The target is a TetR family transcriptional regulator from Actinomycetes, possibly a single domain of the full protein. Its site is a largely helical surface with both charged and nonpolar side chains, approached here by a 77-residue helical minibinder.

Target sequence: MPRIDAPTVAEHRANQERALLDAARVVLLQKGPQAVTPAAVGAAAGLARSSVYKYFRSGDEILAKIVSDALAEWGERVRDTVERAETPAGQLDAYVRTTLALAASGAHRIAVLGGTLPRDEAARRDLAHAHHDLAAPLRAALNDMGNPDPDLTADLIDGALGRAIERIDSGRLHDEIAPETVAFVRRAVGISHRPPRTRSKS

Starting binder: MSEEKLKKKLQTLKVLKEFLIMKANEFEQIVRKFEAKVRRKGGKVTKEEKEKFVRQLEDLFKRIRIIVTFLLKLFNQ

Co-folded model of the target and the binder:
């Protein structure tokens, strides 16, 4: 057993990576996506540039990582809330409300700011898959409701959510926007016309 | 300061608040993990286990300092 005067190599590496990613998020928020470089991130984390290169090859790789982590966390929070709802109509409501609540909290800002720069092709494909995966709970709820085209309907709902998010970003109050958006989506899919569905996903 | 600049700073503040919430969740997990170890061992944790716990807290607070430093300067510009 080694003395515990210093962390293991794996523990030390994980701690430094977390510090670099937190520093990168701050650099992105303070100075924008083009400022996210190994040099700037290292300085913000109190690490030499050469130490940063042990973890990331470029600013683009750092940006891809923090955007990917933000999308994964967003997806997890949406999925957790949607899965607690007992009916497909409740799942639709939870998806819409949670998406707007996360936007109002600012959780979307990392992905918006970091997603504006060109990236290598693999990074673009990974982000596109992550965005598509975010709507998976919505598509499942629409399918369970008997919606005739869940893929298209989910795209249209996400479009409406995008517009609602823009209004929140421009200064409209979340408490004003969210109820109207939920009501609009429910009318668009005819939820109040159909009997409550039993849960089929168990 | 313009209304537009203030709105941008408030948006940034919301994001920094979310980062701090994440760090609070990490703090909770570090403490819960150590508490479970203490309970499992009947209070007989080793010096090494205590030192690891302290290092985990030190690393977390260094990362919190990065966020707080920016937060405290946000409205001084």
């Amino acid at each position: 057993m080694p003395r515990i005067d210093a962390p293991t190599v794996a523990e030390h590496r994980a701690n430094q990576e977390r510090a670099l990613l937190d520093a990168a998020r701050v650099v992105l928020l303070q100075k924008g996506p083009q400022a996210v470089t190994p040099a700037a991130v290292g300085a913000a984390a109190g690490l030499a540039r050469s130490s940063v290169y042990k973890y990331f090859r470029s600013g683009d790789e750092i940006l891809a990582k923090i955007v990917s982590d933000a999308l994964a966390e967003w997806g997890e929070r949406v999925r957790d809330t949607v899965e607690r709802a007992e009916t497909p109509a409740g799942q639709l409501d939870a998806y819409v409300r949670t998406t707007l609540a996360l936007a109002a909290s600012g959780a979307h800002r990392i992905a918006v700011l970091g997603g504006t720069l060109p990236r290598d092709e693999a990074a673009r494909r990974d982000l596109a898959h992550a965005h598509h995966d975010l709507a998976a709970p919505l598509r499942a709820a629409l399918n369970d409701m008997g919606n005739p085209d869940p893929d298209l309907t989910a795209d249209l709902i996400d479009g409406a959510l995008g517009r609602a998010i823009e209004r929140i970003d421009s200064g409209r109050l979340h408490d004003e926007i969210a109820p109207e958006t939920v009501a609009f989506v429910r009318r668009a899919v005819g939820i109040s016309h159909r009997p409550p569905r039993t849960r089929s996903k168990s | 300061m313009s209304e537009e600049k203030l709105k941008k700073k408030l948006q940034t503040l919301k994001v920094l608040k979310e980062f701090l919430i994440m760090k609070a969740n990490e703090f909770e997990q570090i403490v819960r993990k150590f508490e479970a170890k203490v309970r499992r061992k009947g209070g007989k944790v080793t010096k090494e286990e205590k030192e690891k716990f302290v290092r985990q807290l030190e690393d977390l607070f260094k990362r919190i300092r990065i966020i707080v430093t920016f937060l405290l300067k946000l409205f001084n510009q």

None of these binders was made or assayed, so every structure and outcome is a prediction. Each design was compared with the parent sequence, the best one up to that point.

## Design 1: E51V

With E51V, in the binder's second helix, predicted binding was unchanged. Neither glutamate nor valine made steady contact with the target. A hydrogen bond from binder Gln11 to the backbone of target Asp169 disappeared without evident cost. The replacement was not kept.

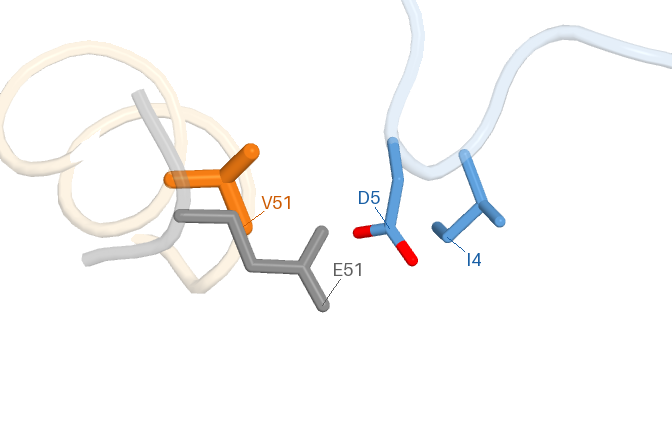
E51V near target Ile4 and Asp5, with the old side chain gray, the new one orange and target residues blue. In every panel, a dashed line is a polar contact in that particular model; a bond that most other predictions lack is treated as absent in the text.

## Design 2: I67L

The second-helix replacement I67L was predicted to bind worse and was dropped. Binder Ile67 had no steady target contact, and the variant could not be placed reliably, so the contacts did not explain the loss.

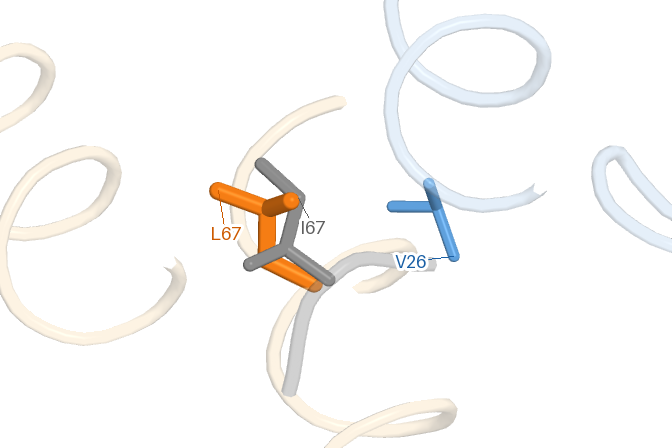
I67L beside target Val26.

## Design 3: R63M

R63M, also in the second helix, reduced predicted binding. Binder Arg63 had formed a salt bridge with target Asp22 and lain against target Ala19 and the like-charged Arg18. Methionine gave no dependable pose, suggesting that the salt bridge was worth more than any relief from repulsion. Arginine stayed.

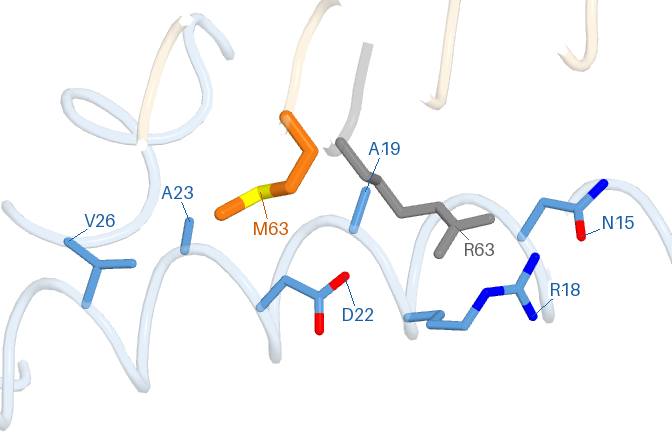
R63M with target Arg18, Ala19 and Asp22.

## Design 4: E48V

Predicted binding held steady with E48V. Binder Glu48, in the second helix, had rested against target Ile4, whereas valine only grazed target Asp5. Contact with this end of the target appeared to matter little, and the parent sequence was retained.

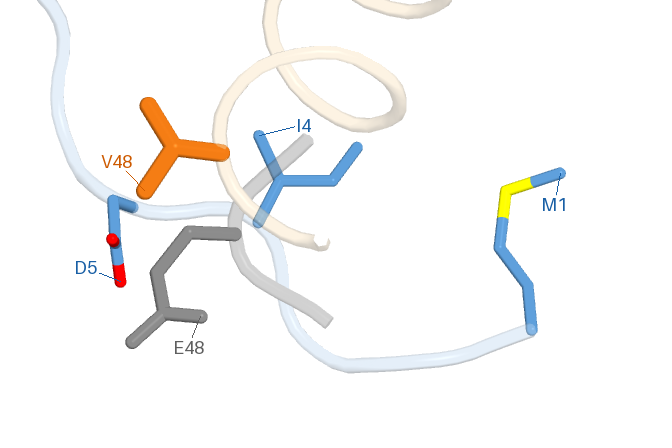
E48V near target Ile4 and Asp5.

## Design 5: K14H and R55N

When K14H and R55N were combined, the modelled interface deteriorated sharply. In the first helix, binder Lys14 had hydrogen-bonded to the backbone of target Ala104 and touched target Ser105. In the second, binder Arg55 had met target Pro7 and formed a salt bridge with target Glu11. Both replacements shortened a side chain and largely removed its charge, but with no reliable pose, neither could be singled out. Both were discarded.

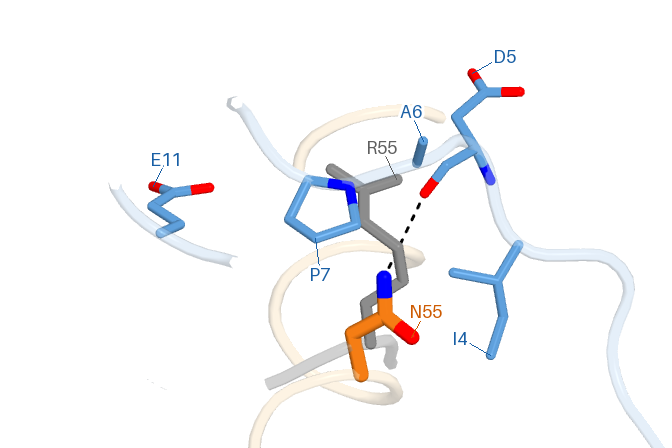
R55N with target Pro7 and Glu11.

## Design 6: E18K and R63E

The pair E18K and R63E was predicted to bind far worse and was rejected. Binder Glu18, in the first helix, had paired with target Arg77, and binder Arg63 with target Asp22. Reversing both charges would turn two salt bridges into repulsions. That was a plausible cause, although the variant's pose was uncertain and the two effects could not be separated.

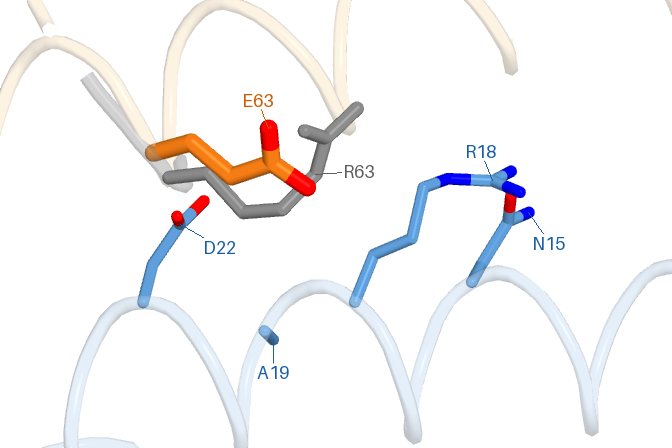
R63E with target Arg18 and Asp22, the variant overlaid on the parent sequence's pose.

## Design 7: D59W

D59W greatly improved the modelled interface. Binder Asp59, in the second helix, had reached only target Asn15, while tryptophan lay across target His12, Asn15 and Gln16. A broad, flat ring can cover polar side chains on adjacent helical turns, and this extra packing probably accounted for the gain. The design became the parent sequence.

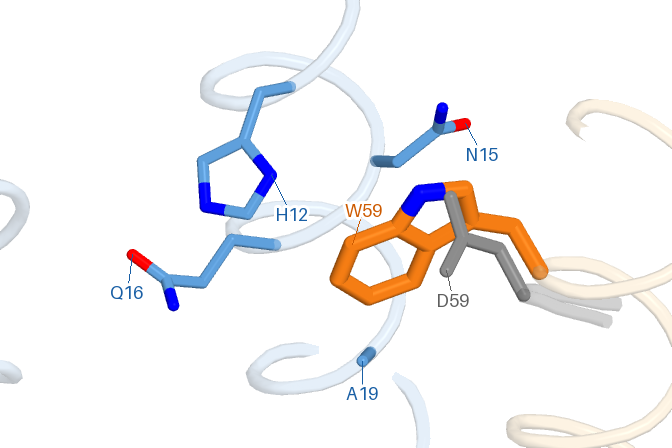
D59W with target His12, Asn15 and Gln16.

## Design 8: V15A

Predicted binding improved with V15A, in the first helix. Binder Val15 had touched target Leu29, Gly106 and Arg109, and alanine kept Leu29 and Arg109. Binder Phe19 traded target Leu29 and Ile110 for Asp22 and Val26, and target Leu29 gained binder Thr12 while losing binder Phe70. The smaller side chain may have let the helix settle more comfortably. V15A was carried forward.

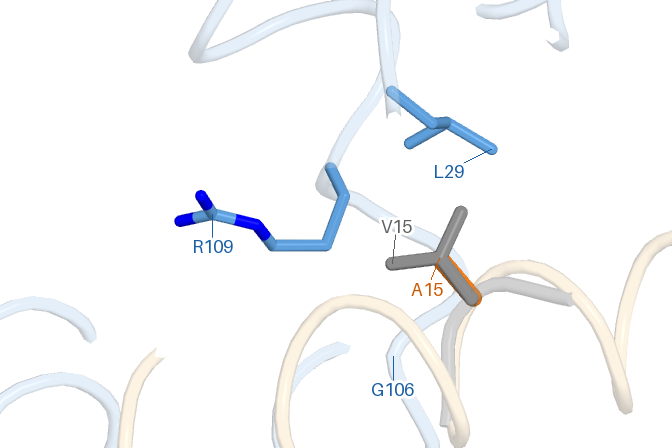
V15A with target Leu29, Gly106 and Arg109.

## Design 9: F19M and K23R

With F19M and K23R, both in the first helix, the binder was predicted to bind better. Binder Met19 kept phenylalanine's contacts with target Asp22 and Arg25 but not Val26. Binder Arg23 preserved lysine's salt bridge to target Asp22, though it sat near the like-charged target Arg25.

Elsewhere, binder Phe70 regained target Leu29 as binder Thr12 drew back, binder Met22 left target Glu73, and binder Glu26 moved away from the like-charged target Asp22. Methionine's flexibility or arginine's reach may have helped, but neither was tried alone. Both entered the parent sequence.

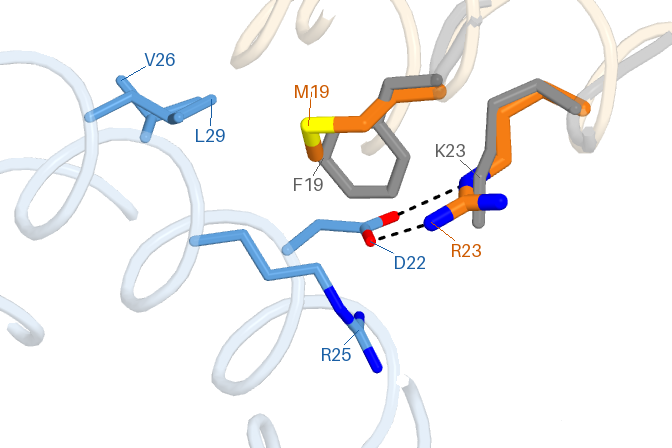
F19M and K23R with target Asp22, Arg25 and Val26.

## Design 10: T12I and E18Y

Together, the first-helix replacements T12I and E18Y left predicted binding unchanged. Binder Ile12, like threonine, only brushed target Leu29. Binder Glu18 had made a salt bridge with target Arg77 and a hydrogen bond with target Ser105. Tyrosine instead hydrogen-bonded to Arg77 and lay against target Glu73, Gly106 and Ala107.

This packing may have offset the lost charge pair and the contacts given up by binder Lys17, Met19 and Phe70. Neither replacement was kept.

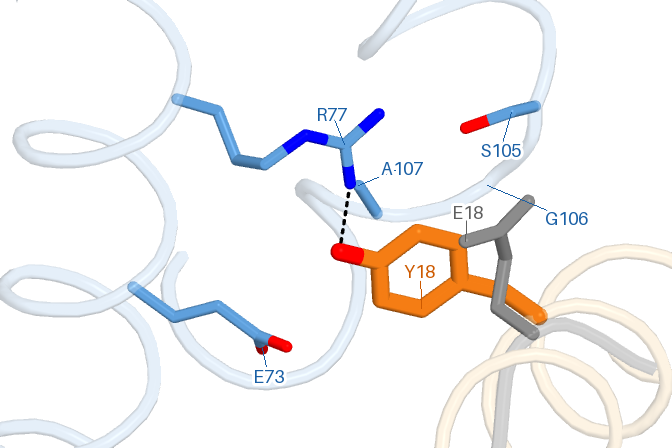
E18Y with target Glu73, Arg77, Ser105, Gly106 and Ala107.

## Design 11: T12I

T12I alone made no appreciable difference to predicted binding. Isoleucine now packed against target Leu29, which threonine had scarcely reached, but the added nonpolar contact seemed to be worth little. This also suggested that E18Y had been roughly neutral. Binder Thr12 stayed.

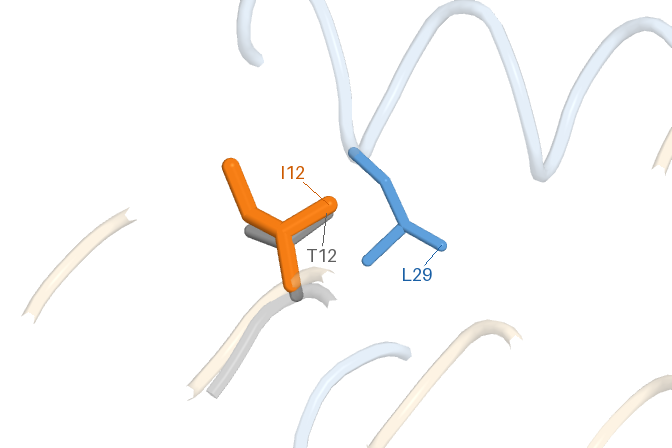
T12I beside target Leu29.

## Design 12: R23F

The modelled interface deteriorated with R23F. Phenylalanine still touched target Asp22 but could not form arginine's salt bridge. As at binder position 63, pairing with Asp22 appeared to outweigh repulsion from a nearby target arginine, here Arg25. The replacement was dropped.

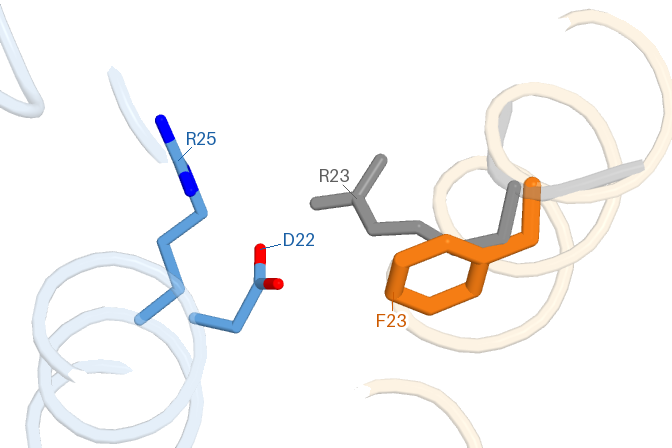
R23F with target Asp22 and Arg25.

## Design 13: R55A and W59L

Combining R55A and W59L reduced predicted binding. Binder Ala55 lost arginine's salt bridge to target Glu11, although binder Lys52 took over that pairing. Binder Leu59 touched only target Asn15, giving up His12 and Gln16. The smaller footprint at position 59 was the likelier cause, but this design could not establish that, and it was set aside.

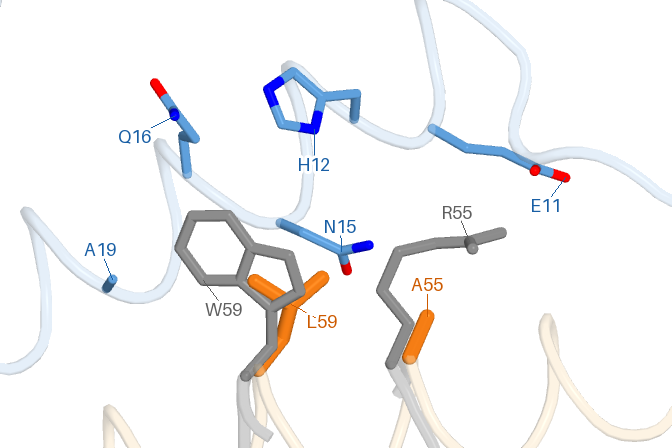
R55A and W59L with target Glu11, His12, Asn15 and Gln16.

## Design 14: R55E

R55E was predicted to bind about as well as the parent sequence and was not adopted. Glutamate made no steady target contact, and binder Lys52 again paired with target Glu11. Binder Arg55 therefore seemed dispensable, which pointed toward W59L in design 13 and, less securely, K14H in design 5 as the costly replacements.

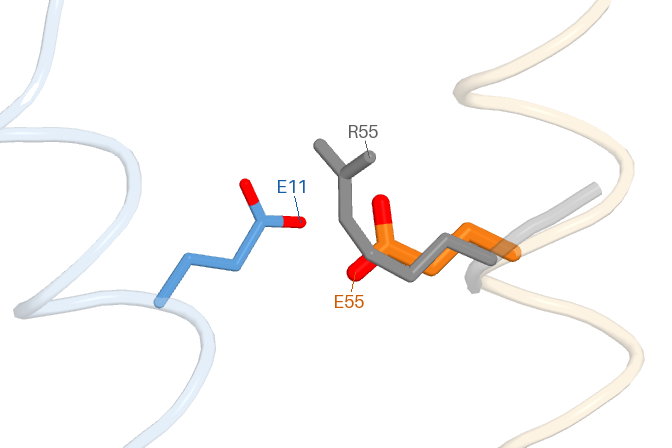
R55E near target Glu11.

## Design 15: T12Y and M19Y

Predicted binding fell steeply with T12Y and M19Y. Binder Tyr12 packed against target Leu29, which threonine had only skimmed. Binder Tyr19 kept methionine's contact with target Arg25 but exchanged Asp22 for Ile110. Binder Met22 and Ile66 also picked up target Glu73 and Ala19, respectively.

The new contacts did not explain the loss. Two bulky rings may have disturbed the seating of the first helix, though neither could be blamed individually. Both were rejected.

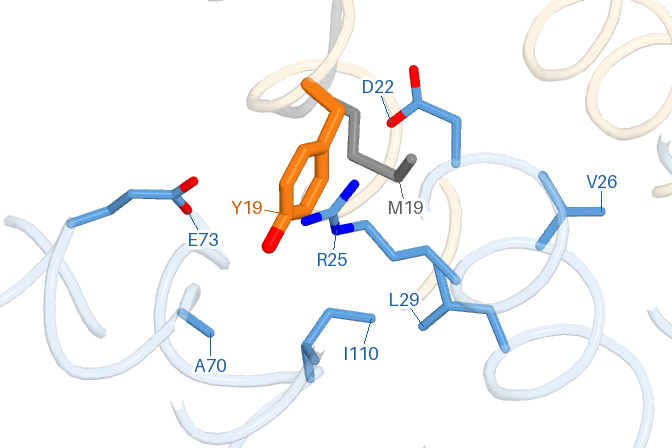
M19Y with target Asp22, Arg25 and Ile110.

## Design 16: K14R and L16R

The first-helix pair K14R and L16R was predicted to bind worse. Binder Arg14 lost lysine's hydrogen bond to the backbone of target Ala104 and made only glancing contacts there. Binder Arg16 gave up leucine's packing on target Leu29 for a hydrogen bond to target Gln30.

Binder Phe70 also lost target Val26, Leu29 and Gln30. New contacts from binder Thr12 to target Leu29, and from binder Ile66 to target Ala19, apparently did not compensate. Either replacement could have been responsible, and neither was kept.

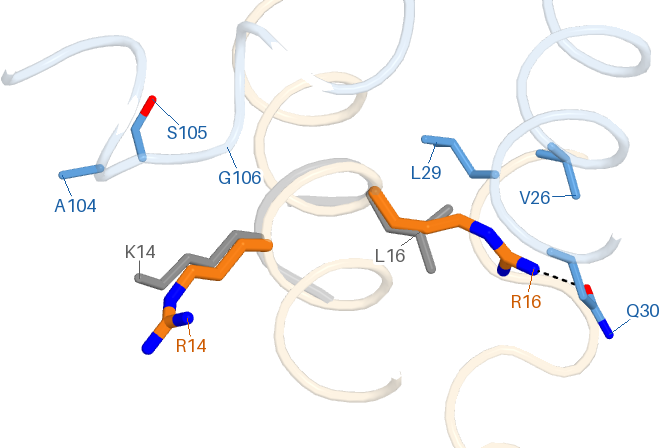
K14R and L16R with target Leu29, Gln30, Ala104 and Ser105.

## What the predictions favor

The best overall was design 9, carrying V15A, F19M, K23R and D59W. It was predicted to bind far better than the starting binder, with a confidently modelled interface.

Final binder: MSEEKLKKKLQTLKALKEMLIMRANEFEQIVRKFEAKVRRKGGKVTKEEKEKFVRQLEWLFKRIRIIVTFLLKLFNQ

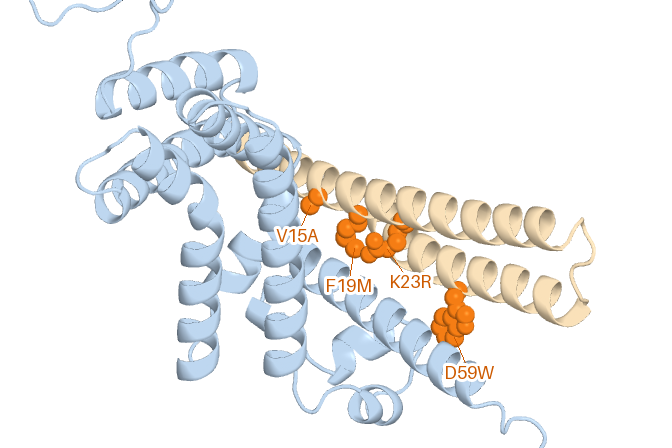
The final complex, with the target pale blue, the binder pale orange and side chains that differ from the start as orange spheres.

The predictions favor a broad aromatic side chain at binder position 59, where tryptophan covered target His12, Asn15 and Gln16 and gave the largest gain. They also favor positive charges at binder positions 23 and 63, both paired with target Asp22.

Around target Leu29, they favor a small alanine at binder position 15, with Leu16 and Phe70 supplying nonpolar packing. Nearby, binder Met19 is supported only together with Arg23. Binder Lys14 seems worth keeping for its bond to the target's Ala104 backbone, although it was never replaced alone. Binder position 18 appears to suit a partner for target Arg77, either glutamate or tyrosine.

Binder positions 48, 51 and 55 tolerated the single replacements tried, as did position 12 with isoleucine. The predictions argue against removing either salt bridge to target Asp22, shrinking binder Trp59, placing tyrosines at both binder positions 12 and 19, introducing arginines at both 14 and 16, or replacing binder Ile67 with leucine.